# An antibody Fv against a helix-turn-helix domain protein

The target was a helix-turn-helix domain protein. The site combined an N-terminal loop, short strands with adjoining loops, and one face of a helix.

Target sequence: MPALPGYYTVAEAAERLGYASPSTIKNGCQAGKIPAYKVAKTWLIPEDWVLQQEKETPKGQGNRGGERKM

Starting Fv: VH: QVQLQQSGPRLVRPSQTLSLTCAISGDSVSNIRVAWSWIRQSPSRGLEWLGRTLFLLEAVDDYAVSVKSRITVNPDTSRNQFTLQLNSVTPEDTALYYCARATSSGSRPPGYFDYWGQGTLVTVSS VL: QSALTQPASVSGSPGQSITISCTGTDSDIGAYDRVSWYQQHPDKAPKVLLYEVSKRPSGVSSRFSGSKSGNTASLTISGLQAEDQADYHCSSKDTFQQSVFGGGTKLTVL

Modelled complex:
Amino acid sequence: MPALPGYYTVAEAAERLGYASPSTIKNGCQAGKIPAYKVAKTWLIPEDWVLQQEKETPKGQGNRGGERKM
Amino acid sequence: QVQLQQSGPRLVRPSQTLSLTCAISGDSVSNIRVAWSWIRQSPSRGLEWLGRTLFLLEAVDDYAVSVKSRITVNPDTSRNQFTLQLNSVTPEDTALYYCARATSSGSRPPGYFDYWGQGTLVTVSS
Amino acid sequence: QSALTQPASVSGSPGQSITISCTGTDSDIGAYDRVSWYQQHPDKAPKVLLYEVSKRPSGVSSRFSGSKSGNTASLTISGLQAEDQADYHCSSKDTFQQSVFGGGTKLTVL
């Protein structure tokens, strides 16, 4: 469940997308590869981006920077 | 009912700063469910989104790449309004300027403009 | 000039149906359901007709409908009326939350 309506934290996005660790999502935010806002020392990721990634990437396969769990 | 009322000068000289204000009634500029946006319209470019401010724990901004170096959008919670400042204007900035509220259904980020101000025609000329 | 492509003009007779297209890319139209449509009469601010591809705000006639296939969104106006003569703009938001507009379509009701 997102902490703010319309946005996920790094941990929430990692859980939703099935990553074993939030580090892949955090690194993507830091590199500008994930469209996120840094607000009060936290990353906020648009919900519909997270849902689209869920549709495009089968569970159990990570993106290039990590592996998603099933 | 939400209403957006614009104010500001209609003539600005090149190299100066264009400043416009959008006063909000029927909603709060700090409403976390919406974003407060500036859009301009000209015959040559049509509608052009310039940027927005929204509250995510604190105010954050998104600006169009084409104006990012020159634009500031600021909320003012005490007066329930938001402003546009566009620096270093040229005649190409001549346009009809609108403020608008962006919203969405459910828990999605704000995506469409449901209320618009009346428009302010700003001319940039020597 | 615009990130989204619309025809410059369309025309139809009263009672007919017309469709206005809006073509973009995967990153603004294809991947997300963020398309919205605006009607603009002369000297007036735009007014939202449709959002999230096909949803209609309260008070907008069911004669306005929307759809999307691939990277092309469509606005269909059925039962054309004289007051439908206006400019029509599509908009969407890309992956990085940049809002973009089409160039606009002038609808003439003959």

All structures and outcomes here were computed, and none was measured in an assay. Binder residues carry H: or L: for the heavy or light chain, target residues have no prefix, and numbering is sequential along each chain. Each variant was built on the current lead, initially the starting Fv.

## 1. L:p.Ala31Gly

L:Ala31, in CDR-L1, grazed Gln52. Predicted affinity after the edit decreased relative to the starting Fv. No reliable pose emerged, and so slight a contact hardly explained the loss.

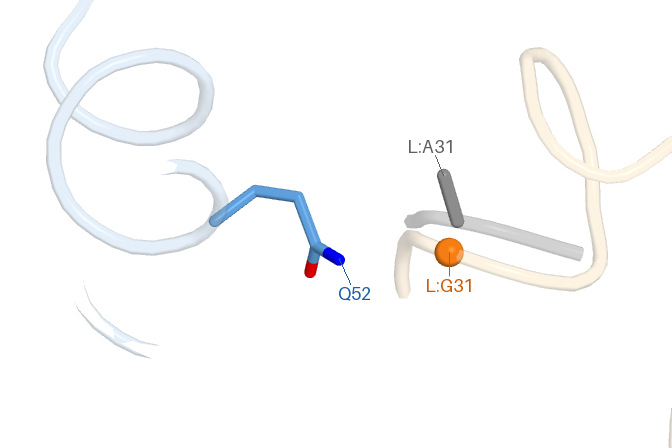
L:p.Ala31Gly beside Gln52, with the old side chain gray, the new one orange and target residues blue. Only one of the repeated predictions is pictured each time, with dashes for its possible hydrogen bonds; the discussion ignores those that don't recur across predictions.

## 2. L:p.Gln97Val

L:Gln97, in CDR-L3, rested against Pro46. The binder with valine was a weaker predicted hit than the current lead. Its placement was uncertain, but the shorter, branched side chain may have suited this loop poorly.

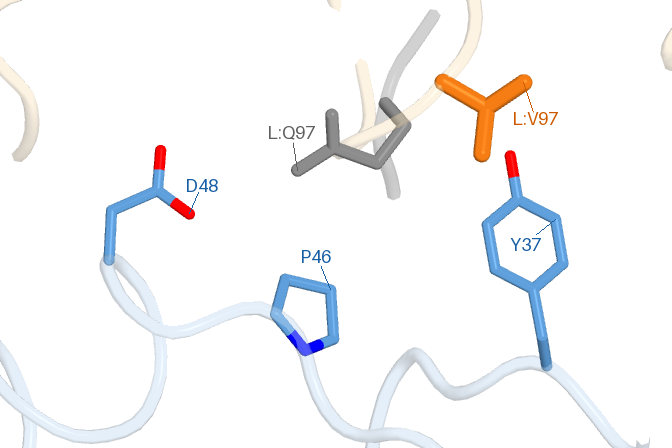
L:p.Gln97Val with Tyr37, Pro46 and Asp48.

## 3. H:p.Leu57His and H:p.Ser107Ile

H:Leu57 in CDR-H2 touched Leu4 and Val39, while H:Ser107 in CDR-H3 met Pro5 and shared a backbone hydrogen bond with Gly6. What followed for modelled binding was impairment, with no dependable pose. Either a polar ring on a hydrophobic patch or added bulk in CDR-H3 could have been responsible.

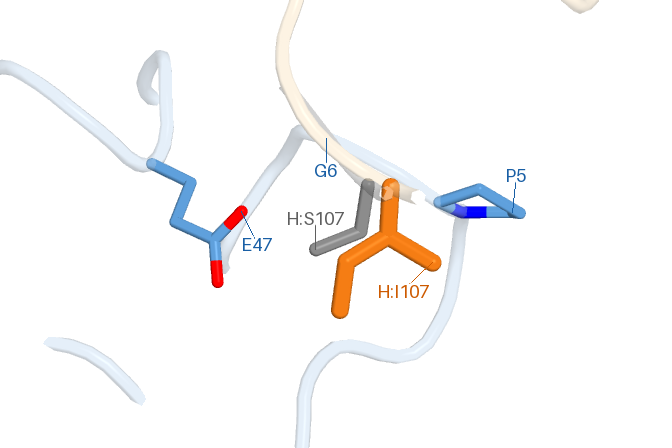
H:p.Ser107Ile laid onto the earlier pose, near Pro5, Gly6 and Glu47.

## 4. H:p.Asp61Trp and L:p.Gln98Pro

Neither H:Asp61 in CDR-H2 nor L:Gln98 in CDR-L3 had a steady target contact. In this variant the predicted interaction was strengthened, and both edits were carried forward.

The tryptophan only brushed Tyr37, and the proline found no consistent partner. Elsewhere, L:Lys93 gained contact with Asp48 and L:Phe96 with Lys33, while H:Leu57 lost Leu4 and L:Gln97 lost Pro46. This suggested an indirect effect on loop shape, attributable to neither edit alone.

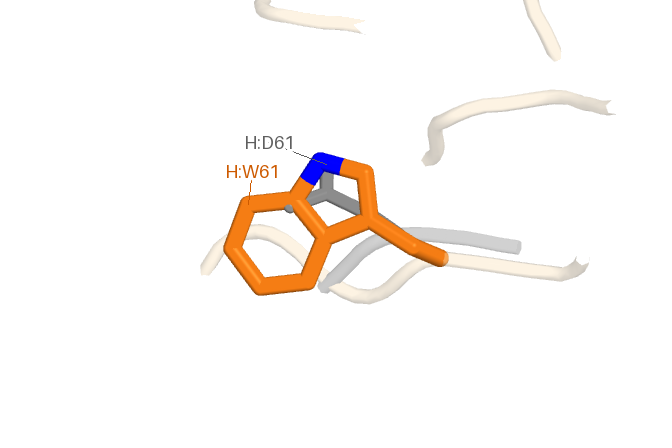
H:p.Asp61Trp, with no target residue close enough to draw.

## 5. H:p.Pro109Thr and H:p.Pro110Val

In CDR-H3, H:Pro109 lay against Gly6, Tyr7 and Glu47, and H:Pro110 just reached Tyr7. What the pair did to computed binding was weaken it greatly. The complex could not be placed reliably, perhaps because removing two prolines loosened the loop.

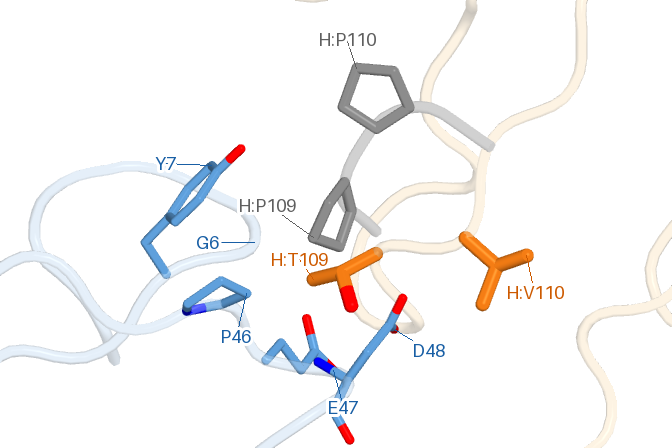
H:p.Pro109Thr and H:p.Pro110Val laid onto the earlier pose, near Gly6, Tyr7 and Glu47.

## 6. H:p.Leu56Lys and L:p.Phe96His

H:Leu56 in CDR-H2 sat among Leu4, Tyr7, Tyr37 and Leu44, and L:Phe96 in CDR-L3 covered Lys33 and Pro35. Predicted binding strength seemed far lower than for the current lead. No trustworthy pose resulted. A charge in that hydrophobic cluster was probably costly, though the more polar histidine may have contributed.

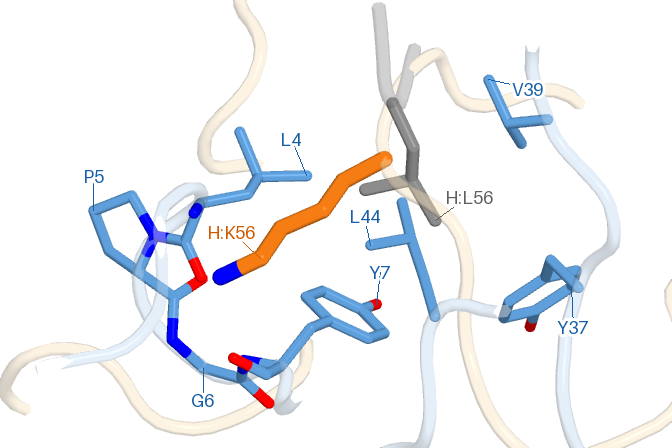
H:p.Leu56Lys laid onto the earlier pose, among Leu4, Tyr7, Tyr37 and Leu44.

## 7. L:p.Thr95Leu

L:Thr95, in CDR-L3, lightly touched Pro35 and Trp49. Against the current lead, predicted affinity decreased sharply. Leucine made the same faint contacts, so these did not explain the drop.

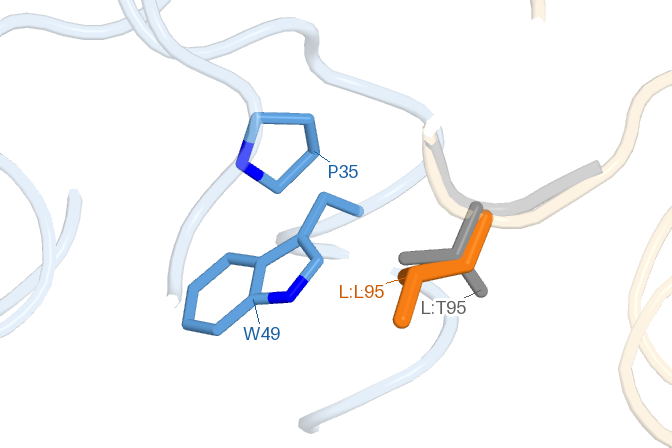
L:p.Thr95Leu beside Pro35 and Trp49.

## 8. H:p.Ser107Gln and L:p.Phe96His

H:Ser107 engaged Pro5 and the Gly6 backbone, while L:Phe96 leaned on Lys33 and Pro35. This binder was a far weaker predicted hit than the current lead, and its pose was unresolved. Histidine at L:96 recurred from variant 6, which cast suspicion on it without isolating it.

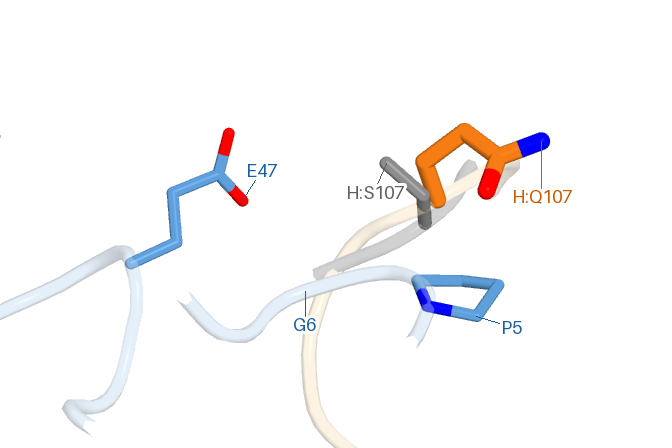
H:p.Ser107Gln near Pro5, Gly6 and Glu47.

## 9. H:p.Leu56Ile and H:p.Val60Ile

H:Leu56 contacted Leu4, Tyr7, Leu44 and Tyr37, sharing the last with H:Val60, also in CDR-H2. The computed consequence for binding was severe impairment, without a reliable pose. Both edits kept the side chains hydrophobic, so branching or size probably mattered.

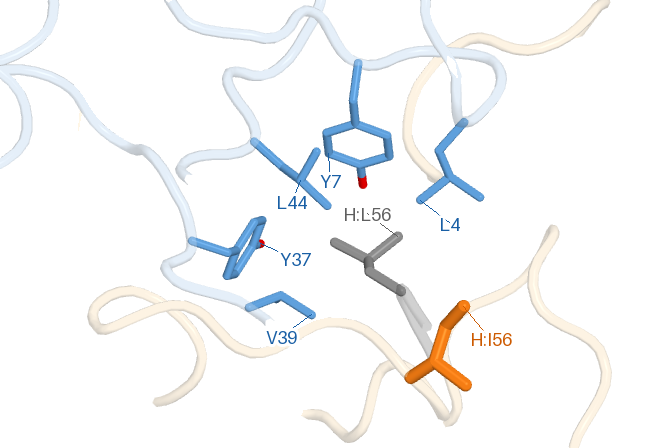
H:p.Leu56Ile laid onto the earlier pose, among Leu4, Tyr7, Tyr37 and Leu44.

## 10. H:p.Val60Ile and H:p.Pro109Ile

H:Val60 rested on Tyr37, and H:Pro109 on Gly6, Tyr7 and Glu47. In this variant the modelled interaction was greatly weakened. The new contacts were uncertain, leaving crowding at Tyr37 and loss of the proline ring both plausible.

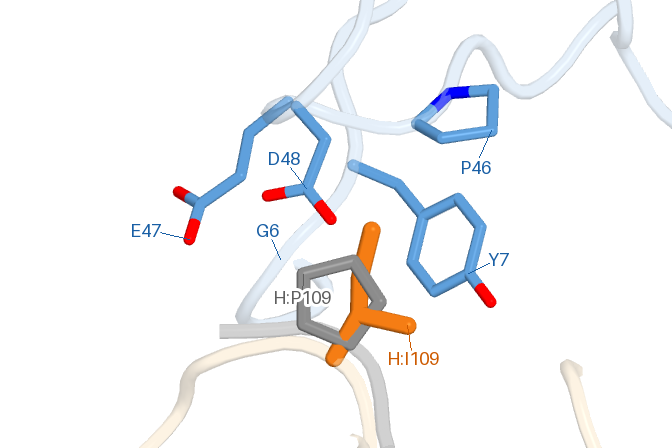
H:p.Pro109Ile with Gly6, Tyr7, Pro46 and Glu47.

## 11. H:p.Ser107Gly

H:Ser107 lay against Pro5 and hydrogen-bonded to Gly6 through its backbone. What the edit did to predicted binding was strengthen it, and the variant became the current lead.

Glycine only skimmed Pro5 and Gly6, while H:Leu57 regained Leu4. Its backbone freedom may have let the loops settle more comfortably, outweighing the lost hydrogen bond.

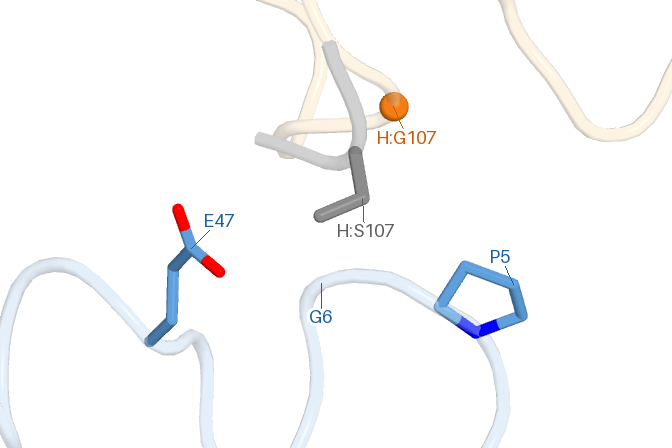
H:p.Ser107Gly near Pro5, Gly6 and Glu47.

## 12. H:p.Val60Ile and H:p.Pro109Thr

H:Val60 met Tyr37, and H:Pro109 now touched Gly6, Tyr7, Pro46 and Glu47. Computed binding strength appeared far below that of the current lead, with no convincing pose. As in variant 10, either an extra methyl group or a less constrained CDR-H3 might have spoiled the fit.

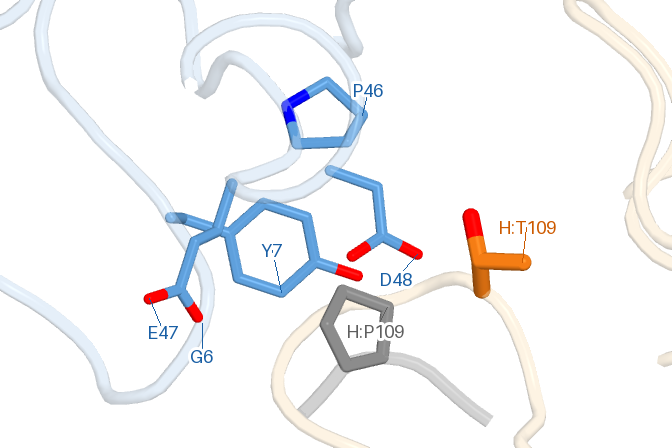
H:p.Pro109Thr with Gly6, Tyr7, Pro46 and Glu47.

## 13. H:p.Arg52Val and L:p.Phe96Trp

H:Arg52 in CDR-H2 hydrogen-bonded to Tyr37, and L:Phe96 contacted Lys33 and Pro35. Predicted affinity fell steeply from that of the current lead, and the binding geometry was uncertain. Valine's side chain cannot make that bond and tryptophan may have been too large, but their effects were not separated.

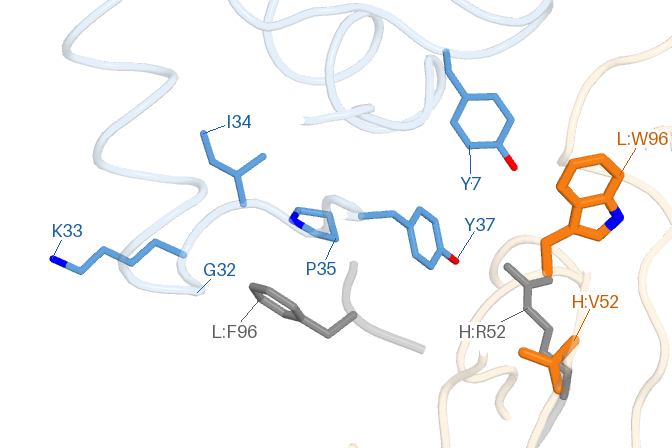
H:p.Arg52Val and L:p.Phe96Trp laid onto the earlier pose, near Lys33, Pro35 and Tyr37.

## 14. H:p.Pro109Thr and L:p.Thr95Leu

H:Pro109 spanned Gly6, Tyr7, Pro46 and Glu47, and L:Thr95 now sat against Pro35. The edited binder was a weaker predicted hit than the current lead.

Leucine kept Pro35, but H:Thr109 held no steady contact, a likely source of the loss. The contacts did not explain why the penalty was milder than for L:p.Thr95Leu alone on the earlier lead.

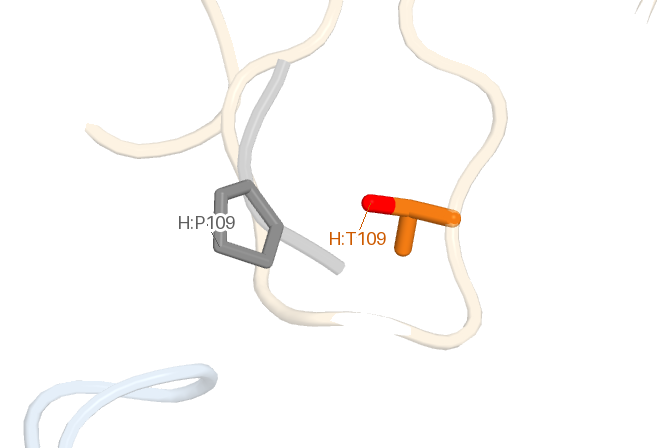
H:p.Pro109Thr with the old binder laid onto the new pose and no target residue close enough to draw.

## 15. H:p.Arg33Leu and H:p.Gly107Ser

H:Arg33 in CDR-H1 had touched Pro5 at the start but now lacked a steady partner, and H:Gly107 skimmed Pro5 and Gly6. What followed was a large impairment of predicted binding.

Leucine likewise had no steady contact, while serine recovered Pro5 and the Gly6 hydrogen bond. The pose shifted, however: Glu47 lost its salt bridge with H:Arg108 and its contact with H:Pro109, and L:Ala31 left Gln52. Those losses may have outweighed the restored bond, though either edit could have caused them.

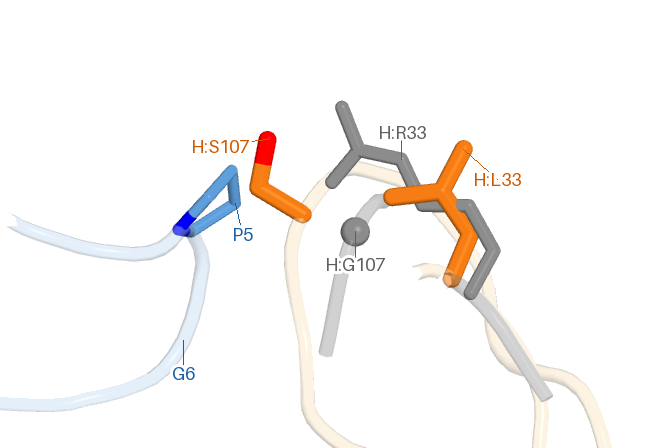
H:p.Arg33Leu and H:p.Gly107Ser with Pro5 and Gly6.

## 16. H:p.Pro109Ala

H:Pro109 bridged Gly6 and Tyr7 on one target segment and Pro46 and Glu47 on another. In the alanine variant the predicted interaction was greatly weakened, and no dependable pose remained. This single edit isolated the proline, whose ring probably supplied both contact surface and backbone restraint.

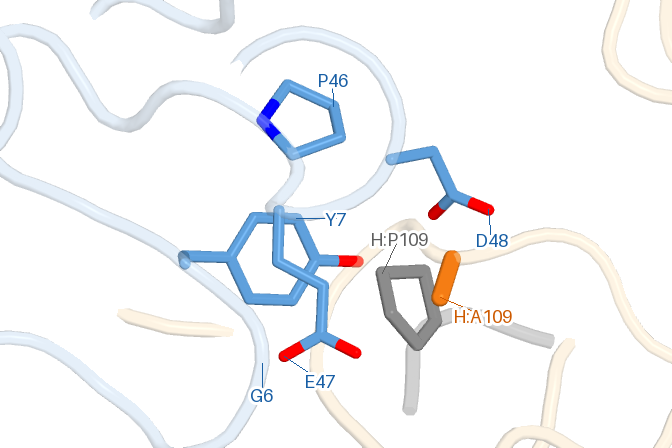
H:p.Pro109Ala laid onto the earlier pose, near Gly6, Tyr7, Pro46 and Glu47.

## 17. H:p.Ile32Ser and L:p.Tyr32Phe

H:Ile32 in CDR-H1 had no steady contact, while L:Tyr32 in CDR-L1 lay against Asp48 and Gln52. The edits left modelled binding about as it was, and neither was kept. Serine also lacked a partner and phenylalanine retained both contacts, suggesting that the tyrosine hydroxyl added little.

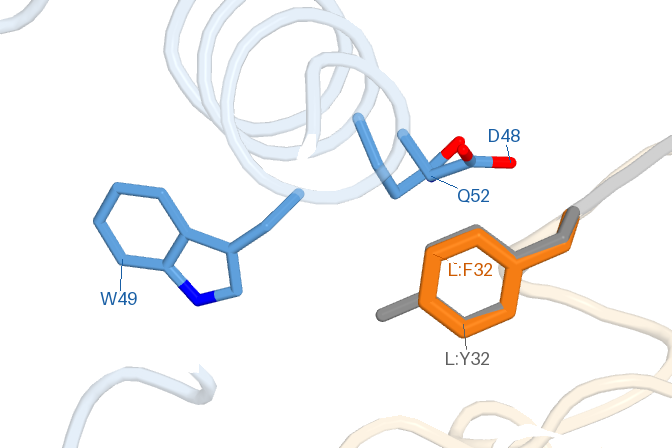
L:p.Tyr32Phe beside Asp48, Trp49 and Gln52.

## 18. L:p.Ala31Gly and L:p.Lys93Leu

L:Ala31 rested on Gln52, and L:Lys93 in CDR-L3 on Asp48. Predicted binding strength seemed higher than for the current lead, and both edits were kept.

Glycine only grazed Gln52, while leucine maintained the Asp48 contact, which apparently needed no positive charge. Since glycine alone had been unfavorable in variant 1, leucine was the likelier contributor, but it was never tested alone and the background had changed.

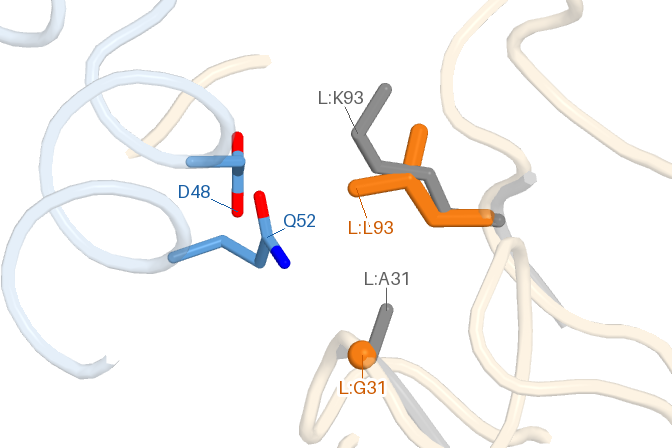
L:p.Ala31Gly and L:p.Lys93Leu with Asp48 and Gln52.

## The final design and the target's preferences

Variant 18 was the best overall, with predicted binding far better than at the start. It carried H:p.Asp61Trp, H:p.Ser107Gly, L:p.Ala31Gly, L:p.Lys93Leu and L:p.Gln98Pro.

Final Fv: VH: QVQLQQSGPRLVRPSQTLSLTCAISGDSVSNIRVAWSWIRQSPSRGLEWLGRTLFLLEAVWDYAVSVKSRITVNPDTSRNQFTLQLNSVTPEDTALYYCARATSSGGRPPGYFDYWGQGTLVTVSS VL: QSALTQPASVSGSPGQSITISCTGTDSDIGGYDRVSWYQQHPDKAPKVLLYEVSKRPSGVSSRFSGSKSGNTASLTISGLQAEDQADYHCSSLDTFQPSVFGGGTKLTVL

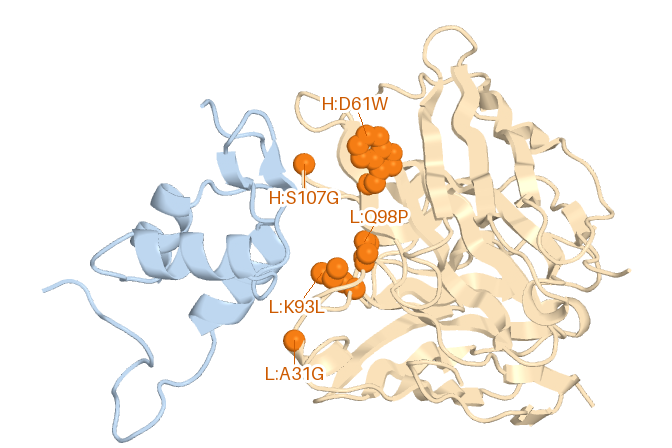
The final complex, with the target pale blue, the binder pale orange and side chains that differ from the start as orange spheres.

On the heavy chain, the predictions favored proline at H:109, against Gly6, Tyr7, Pro46 and Glu47, and glycine at H:107, each supported by a single edit. Paired edits argued less directly for keeping H:Leu56 in the hydrophobic cluster, H:Leu57 on Val39, and compact H:Val60 and hydrogen-bonding H:Arg52 at Tyr37. H:Asp62 also bonded to Tyr37 and H:Glu58 touched Val39, but neither was varied.

On the light chain, the favored interface had an aromatic ring at L:32 over Asp48 and Gln52, threonine at L:95 on Pro35, and phenylalanine at L:96 on Lys33 and Pro35, alongside the untested salt bridge from L:Arg34 to Asp48. H:Trp61 with L:Pro98, and L:Gly31 with L:Leu93, were favored as pairs.

The predictions argued against replacing H:Pro109 or putting leucine at L:95 and, more tentatively, against adding polarity, bulk or new branching at the hydrophobic contacts.